# Mutants of a minibinder against a Pasteurellaceae protein

The target was the bacteriophage protein/plasmid stabilization system protein from Pasteurellaceae.

Target sequence: MAVIRWASRASKQIRTIDSRYLDRIIEKIEALQQFPNVQADIIELKGEKNKGKFRMRVGFYRVIFKVVNNKPIIIEIQEIKKRDERTYN

Starting binder sequence: MQREIRELEGALARLAAKMAEQARTGEPVEYEMPSGTPVILSADGLEVIWEYLSRLLREARAAQ

Computed backbone of the complex, before any changes:
């Protein structure tokens, strides 16, 4: 079972998001408590500097989180951004 | 519906206590979401959850 930690950047970013989408995003973030046993659109990010980082898609938004292998496991929500149509992901 | 409203009211009361704690210490605090999910919140995160739960409560009261 993991603990969800909200990084300052993600907290600031989500405050600019339309409240209509907020419920869904928070519900999906809370579900990450069960990571990796989560039914969600998640991929692991590639590259050495992205080790342990994942992207979860929620509607038009993407949530970047990092898994920290501590006891307990910490899921750190790092970024929440609207998907740009020019994003190569 | 009435139980949901009471749960949200309690969750907001607990959150207010955590906000006071964070303001006093300057350190992130651990808070239990109404769902039971433990979260660690800075001042910014506390504001996010306050606005979220307040909106849920407002909507629950309106649906009554």
């Amino acid at each position: 079972m993991a603990v969800i930690r909200w990084a300052s950047r993600a907290s600031k970013q989500i405050r600019t998001i339309d409240s209509r989408y907020l419920d869904r995003i928070i519900e999906k973030i809370e579900a990450l408590q069960q990571f990796p046993n989560v039914q969600a659109d998640i991929i692991e990010l590639k590259g050495e500097k992205n080790k342990g980082k994942f992207r979860m898609r929620v509607g038009f938004y993407r949530v970047i989180f990092k898994v920290v292998n501590n006891k307990p496991i910490i899921i750190e929500i790092q970024e929440i951004k609207k998907r740009d149509e020019r994003t190569y992901n | 519906m009435q139980r949901e409203i009471r749960e949200l009211e309690g969750a907001l009361a607990r959150l207010a206590a955590k906000m006071a704690e964070q303001a006093r210490t300057g350190e992130p605090v651990e808070y239990e979401m109404p769902s039971g999910t433990p979260v660690i919140l800075s001042a910014d995160g506390l504001e996010v959850i306050w606005e979220y739960l307040s909106r849920l409560l407002r909507e629950a009261r309106a649906a009554q």

All structures and binding outcomes below were computed predictions, not measurements.

## Proline 38 to leucine

Pro38, on the binder's second strand, only grazed target Val3, Ile4 and Gln33. With leucine there, the binder was predicted to bind far more readily than the starting design.

Leu38 made a backbone hydrogen bond with target Ile4. Proline lacks an amide hydrogen, so replacing it probably let the strands pair more fully. Binder Thr37 also gained a hydrogen bond to target Gln33, while binder Tyr52 left target Leu22. This mutant became the template, the best design so far and the base for further mutations.

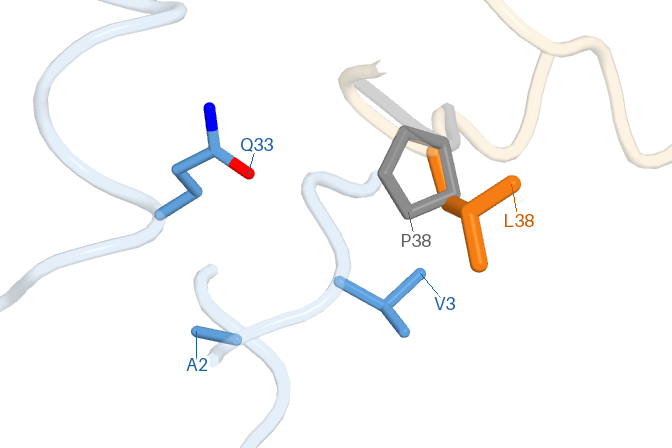
Proline 38 to leucine, with the old side chain gray, the new one orange, and target Ala2, Val3 and Gln33 blue. Each close-up shows one of several predicted models, with close polar atoms joined by dashes; the discussion ignores those that don't recur across predictions.

## Isoleucine 40 to alanine

On the same strand, Ile40 lay against target Val3 and Arg5 and made backbone hydrogen bonds with target Ile4 and Trp6. Alanine sent predicted binding sharply down from the template's level.

The binder shifted, and its Ala40 backbone bonded to target Gln33 instead. Binder Ser35 and Thr37 lost their hydrogen bonds to the target. A lone methyl group was probably too little to hold the strand in place.

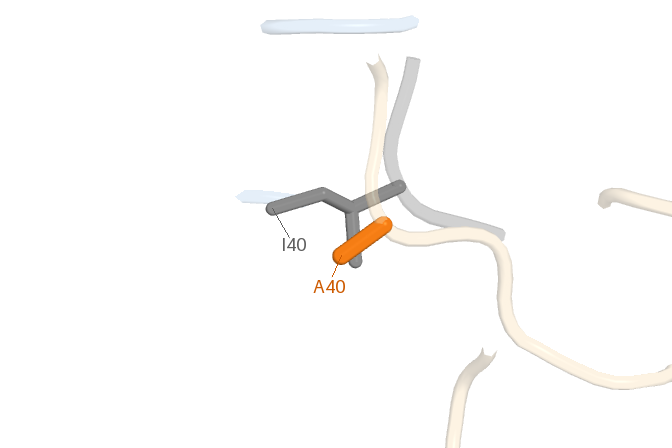
Isoleucine 40 to alanine, with the old binder superimposed on the new pose and no target residue near enough to draw.

## Methionine 33 to tyrosine

Met33, on the binder's first strand, rested against target Glu30. In the tyrosine mutant, the modelled interaction was greatly weakened.

Tyr33 still touched target Glu30, but binder Ser35 and Thr37 both lost their hydrogen bonds to it. The rigid ring may have disturbed this polar cluster, and renewed contact between binder Tyr52 and target Leu22 did not compensate.

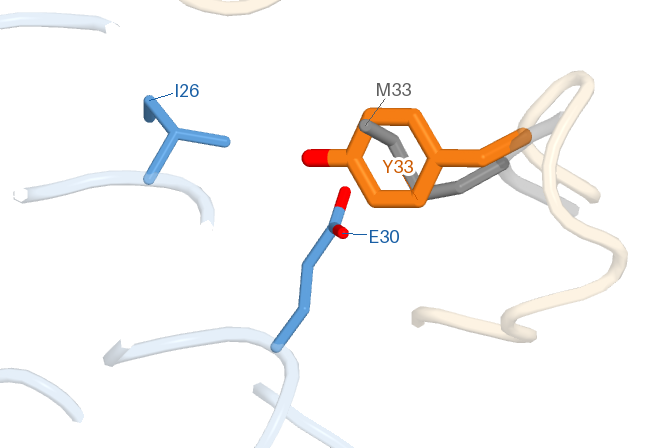
Methionine 33 to tyrosine, beside target Ile26 and Glu30.

## Glutamate 51 to threonine

Glu51, on the binder's second helix, had no stable target contact in this template. The threonine mutant brought neither gain nor loss in predicted binding and was not kept.

Thr51 only brushed target Leu22, so the position seemed to contribute little with either side chain.

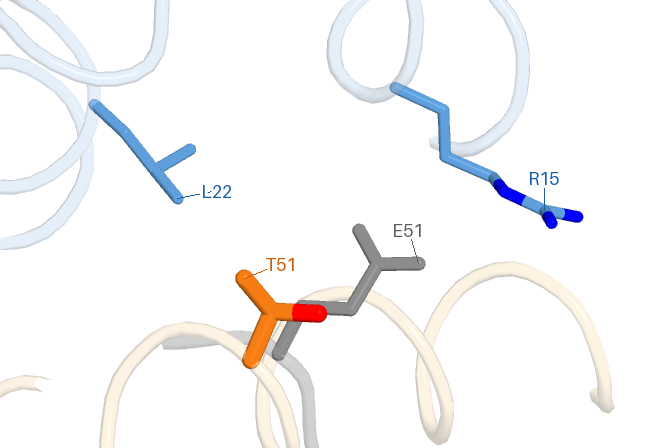
Glutamate 51 to threonine, near target Arg15 and Leu22.

## Tyrosine 52 to glutamine

Next along the binder helix, Tyr52 leaned on Asp23 and Ile26 of a target helix. Glutamine was predicted to worsen binding severely.

The mutant could not be placed reliably on the target, leaving its contacts unknown. A flexible polar side chain was probably a poor substitute for a broad ring over the target's nonpolar Ile26.

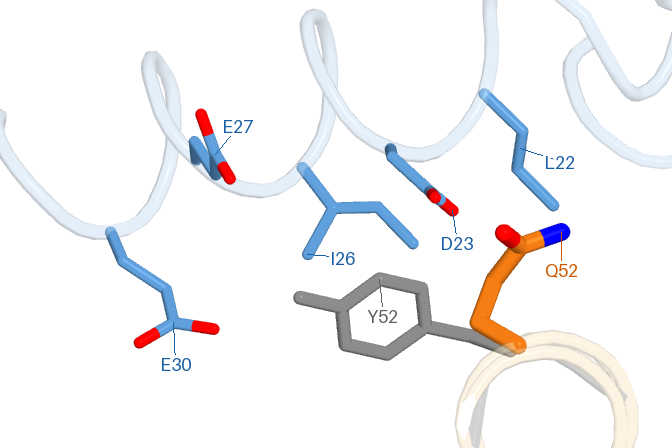
Tyrosine 52 to glutamine, overlaid on the template's pose, with target Leu22, Asp23, Ile26, Glu27 and Glu30.

## Leucine 38 to tyrosine

Binder Leu38 paired through its backbone with target Ile4. Set against the template, the tyrosine mutant's computed affinity came out far behind.

No dependable binding arrangement emerged. Tyrosine has the same backbone groups as leucine, so an amide hydrogen was evidently not the only requirement here. The ring may have been too bulky, but no contacts were available to show this.

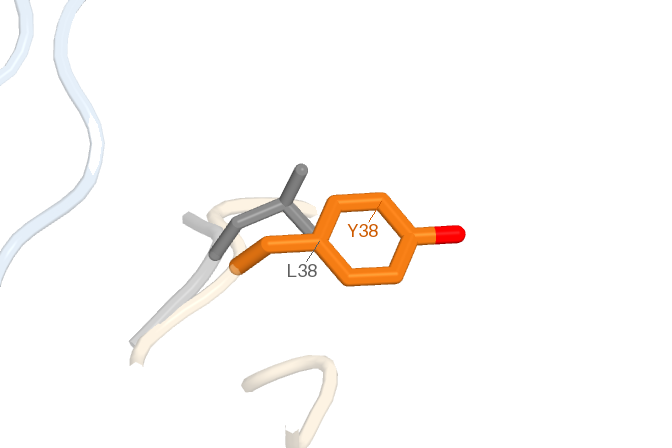
Leucine 38 to tyrosine, overlaid on the template's pose, with no target residue within drawing range.

## Threonine 37 to histidine

Thr37, on the binder's second strand, nestled against target Glu30 and Gln33 and hydrogen-bonded to both. With histidine, the binder was expected to engage the target far less readily.

Its position on the target became uncertain. Histidine can form hydrogen bonds too, but its larger ring probably could not reproduce the geometry of threonine's hydroxyl.

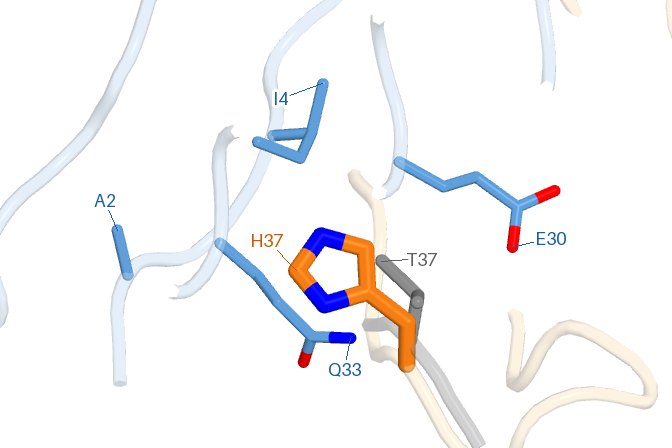
Threonine 37 to histidine, placed on the template's pose, with target Ala2, Ile4, Glu30 and Gln33.

## Threonine 37 to isoleucine

This mutation replaced the same binder threonine, bonded to target Glu30 and Gln33, with a similarly branched but nonpolar residue. Predicted binding fell steeply relative to the template.

Ile37 hardly reached target Glu30. Binder Leu38 lost its backbone bond with target Ile4, and binder Arg55 its salt bridge with target Asp23. Together with the histidine result, this suggested a need for both small size and a hydroxyl.

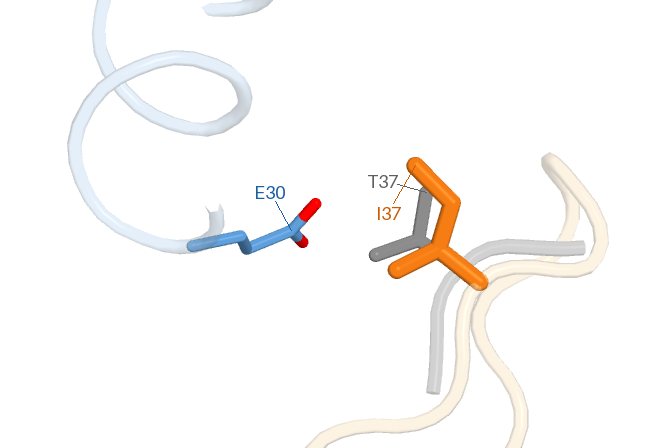
Threonine 37 to isoleucine near target Glu30, with the old binder superimposed on the new pose.

## Arginine 55 to serine

Arg55, on the binder's second helix, touched target Ser19 and formed a salt bridge with target Asp23. The serine mutant was dropped, as it was predicted to bind much worse.

It gave no trustworthy model of the complex. Short and neutral, serine presumably offered neither the reach nor the charge to pair with the target's aspartate.

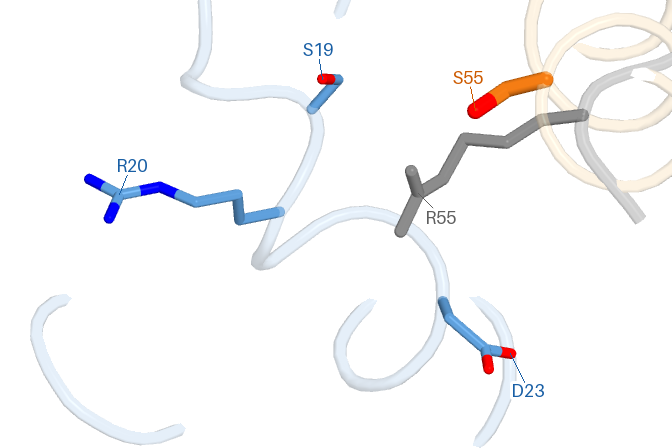
Arginine 55 to serine, with target Ser19, Arg20 and Asp23.

## Serine 42 to aspartate

Ser42, in the loop between the binder's second strand and second helix, made only glancing contact with target Ser8. Aspartate was predicted to improve binding greatly.

Asp42 hydrogen-bonded to target Ser11, probably because its carboxylate reached farther and readily accepted a bond from a hydroxyl. Binder Ile49 also settled against target Trp6, while binder Glu47 lost its packing with target Arg15. The mutant, carrying Leu38 and Asp42, became the template.

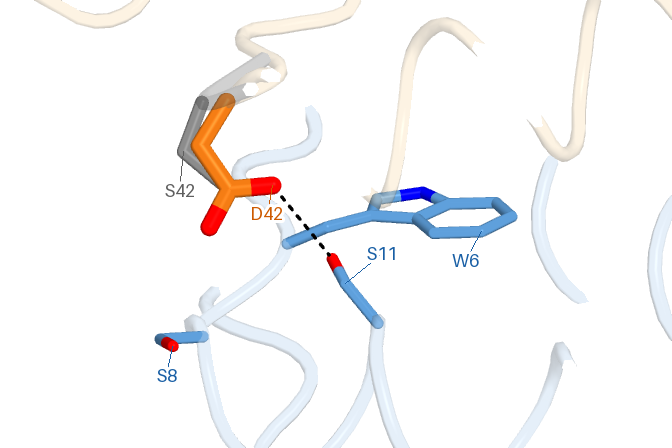
Serine 42 to aspartate, with target Trp6, Ser8 and Ser11.

## Isoleucine 40 to methionine

Binder Ile40 still touched target Val3 and Arg5 and paired with the target backbone at Ile4 and Trp6. The methionine mutant's predicted affinity trailed the new template's by a wide margin.

Met40 kept these contacts except the one with Val3. Binder Ile49 left target Trp6, while binder Val39 and Glu47 gained packing with target Ile4 and Arg15, respectively. Methionine's flexible, unbranched chain may have supported the strand less well.

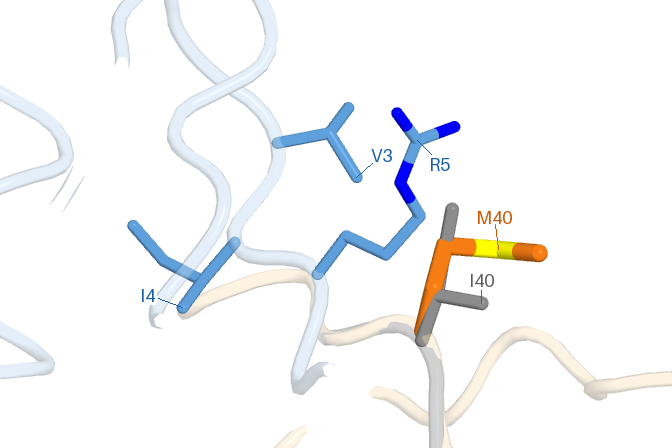
Isoleucine 40 to methionine, opposite target Val3, Ile4 and Arg5.

## Isoleucine 40 to valine

Valine removed one carbon from the binder side chain lying across target Val3 and Arg5. The modelled interaction was preserved, and the template stayed unchanged.

Val40 retained the backbone bonds and the contact with target Arg5. Like methionine, it lost target Val3, so that contact appeared dispensable. More likely to matter was the branch at the beta carbon, which valine shares with isoleucine and which favors extended strands.

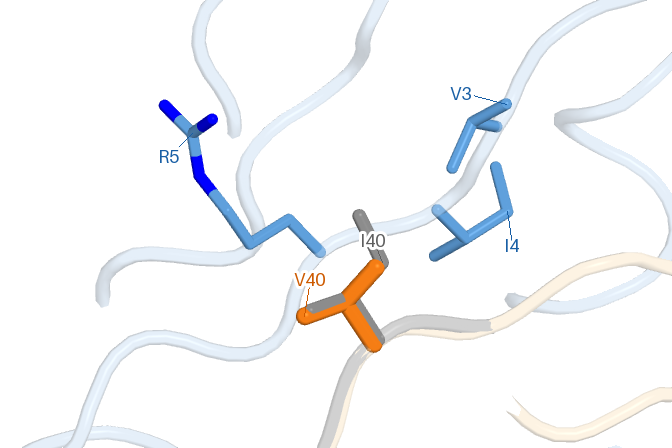
Isoleucine 40 to valine, opposite target Val3, Ile4 and Arg5.

## Glutamate 59 to leucine

Glu59, late in the binder's second helix, sat near the like charge of target Asp23. With leucine, the binder was predicted to bind about as before, and the mutation was not carried forward.

Leu59 found no lasting target contact. Any repulsion it relieved had probably been weak.

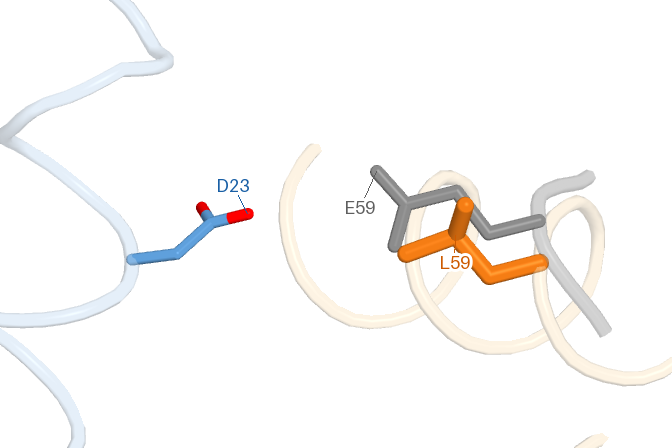
Glutamate 59 to leucine, near target Asp23.

## Tyrosine 52 to isoleucine

Binder Tyr52, whose ring covered target Asp23 and Ile26, was exchanged for an aliphatic residue. Computed binding dropped far below the template's.

As with glutamine, no reliable placement was found. Since a polar and a nonpolar replacement both fared badly, the ring's size and flat shape probably mattered more than hydrophobicity alone.

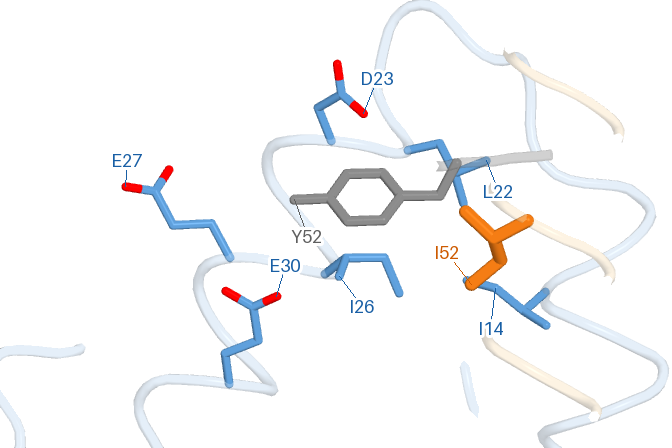
Tyrosine 52 to isoleucine, among target Ile14, Leu22, Asp23, Ile26, Glu27 and Glu30.

## Isoleucine 40 to leucine

Leucine matched the size of binder Ile40, which faced target Val3 and Arg5, but moved its branch one carbon outward. In this mutant, the predicted interaction was much weaker.

Leu40 made the same contacts as valine had, so these did not explain the difference. Binder Val48 and Ile49 both left target Trp6, although binder Val39 met target Ile4. Beta branching may have steadied the strand and, indirectly, the helix.

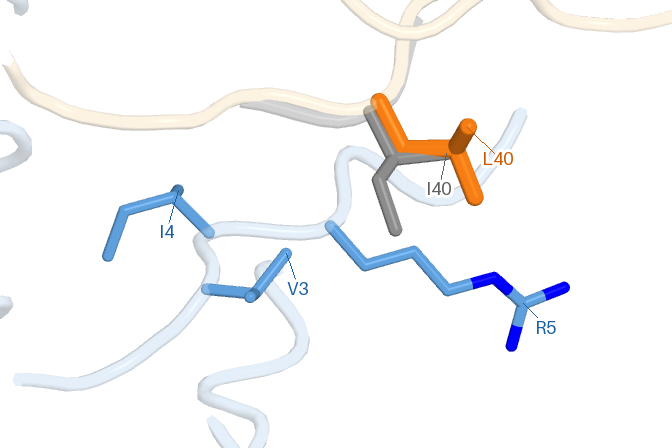
Isoleucine 40 to leucine, opposite target Val3, Ile4 and Arg5.

## Valine 48 to methionine

Val48, on the binder's second helix, sat among target Trp6, Ile14, Arg15 and Leu22. The methionine mutant was predicted to bind better and was kept as the template, with Leu38 and Asp42 retained.

Met48 traded target Leu22 for Ser11 and held the other contacts. Binder Val39 reached target Trp6, and binder Asp44 touched and hydrogen-bonded to target Ser8. Binder Met33 and Leu38 lost their packing with target Glu30 and Val3, respectively, and binder Thr37 its hydrogen bond to that glutamate. The longer, pliable side chain may have fitted this largely nonpolar patch better, and methionine also suits helices more than valine does.

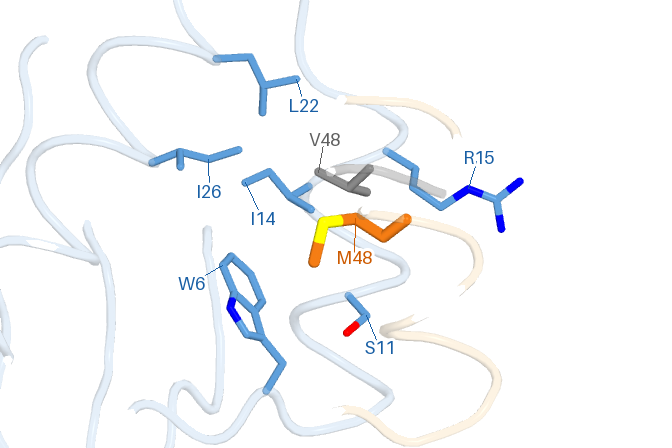
Valine 48 to methionine, among target Trp6, Ser11, Ile14, Arg15, Leu22 and Ile26.

## Glutamate 47 to aspartate

Glu47, on the same binder helix, lay along target Arg15 in a salt bridge. The aspartate mutant's predicted affinity came out about even with the template's, so glutamate stayed.

The shorter Asp47 scarcely reached the arginine. The salt bridge may have added little, or a nearby negative charge may have sufficed.

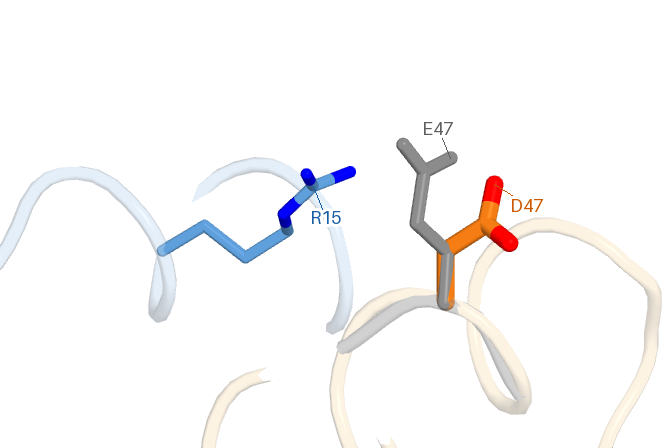
Glutamate 47 to aspartate, beside target Arg15.

## Valine 39 to lysine

Val39, on the binder's second strand, rested against target Trp6. With lysine there, the binder was predicted to bind far less readily.

The complex was too uncertain for contacts to be read. Lysine probably put a charge into a nonpolar environment, while also removing a residue that favors strands.

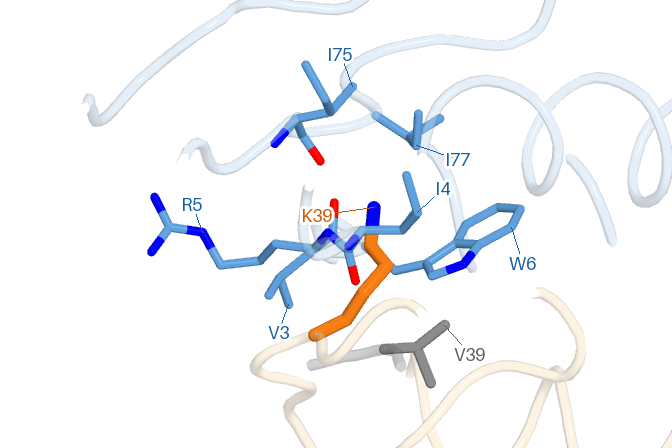
Valine 39 to lysine, overlaid on the template's pose, with target Val3, Ile4, Arg5, Trp6, Ile75 and Ile77.

## The final template

The best design combined proline 38 to leucine, serine 42 to aspartate and valine 48 to methionine. It was predicted to bind far better than the start, and its interface was modelled with confidence.

Final binder sequence: MQREIRELEGALARLAAKMAEQARTGEPVEYEMPSGTLVILDADGLEMIWEYLSRLLREARAAQ

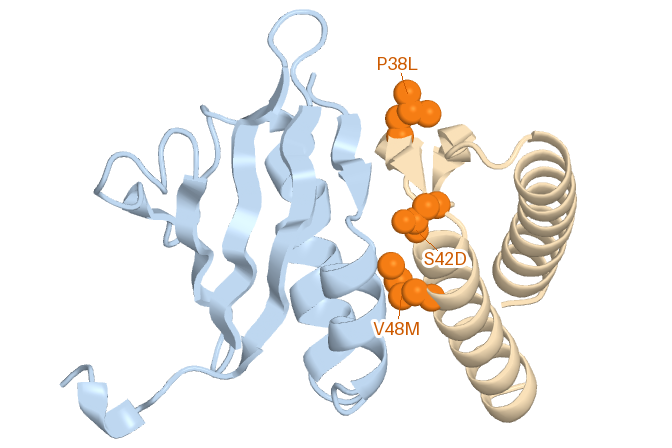
The whole final complex, with the target pale blue, the binder pale orange and the side chains that differ from the start as orange spheres.

## What this target wanted from a binder

The predictions favored a binder strand paired with the target backbone at Ile4 and Trp6. Along that binder strand, they preferred a small hydroxyl-bearing threonine at 37, leucine at 38, nonpolar valine at 39 and beta-branched isoleucine or valine at 40. Aspartate was favored at loop position 42, although its bond to target Ser11 was not among the final contacts.

On the binder helix, they favored methionine at 48 against target Trp6 and Ile14, an aromatic tyrosine at 52 over target Ile26, and a long, positive arginine at 55 beside target Asp23. Binder positions 47, 51 and 59 each tolerated the one replacement tried, though Glu47 and Glu51 both formed salt bridges with target Arg15 in the final model.

The predictions argued against tyrosine at binder position 33, histidine or isoleucine at 37, proline or tyrosine at 38, lysine at 39, and side chains without beta branching at 40. They also disfavored giving up the ring at 52 or the long, charged side chain at 55.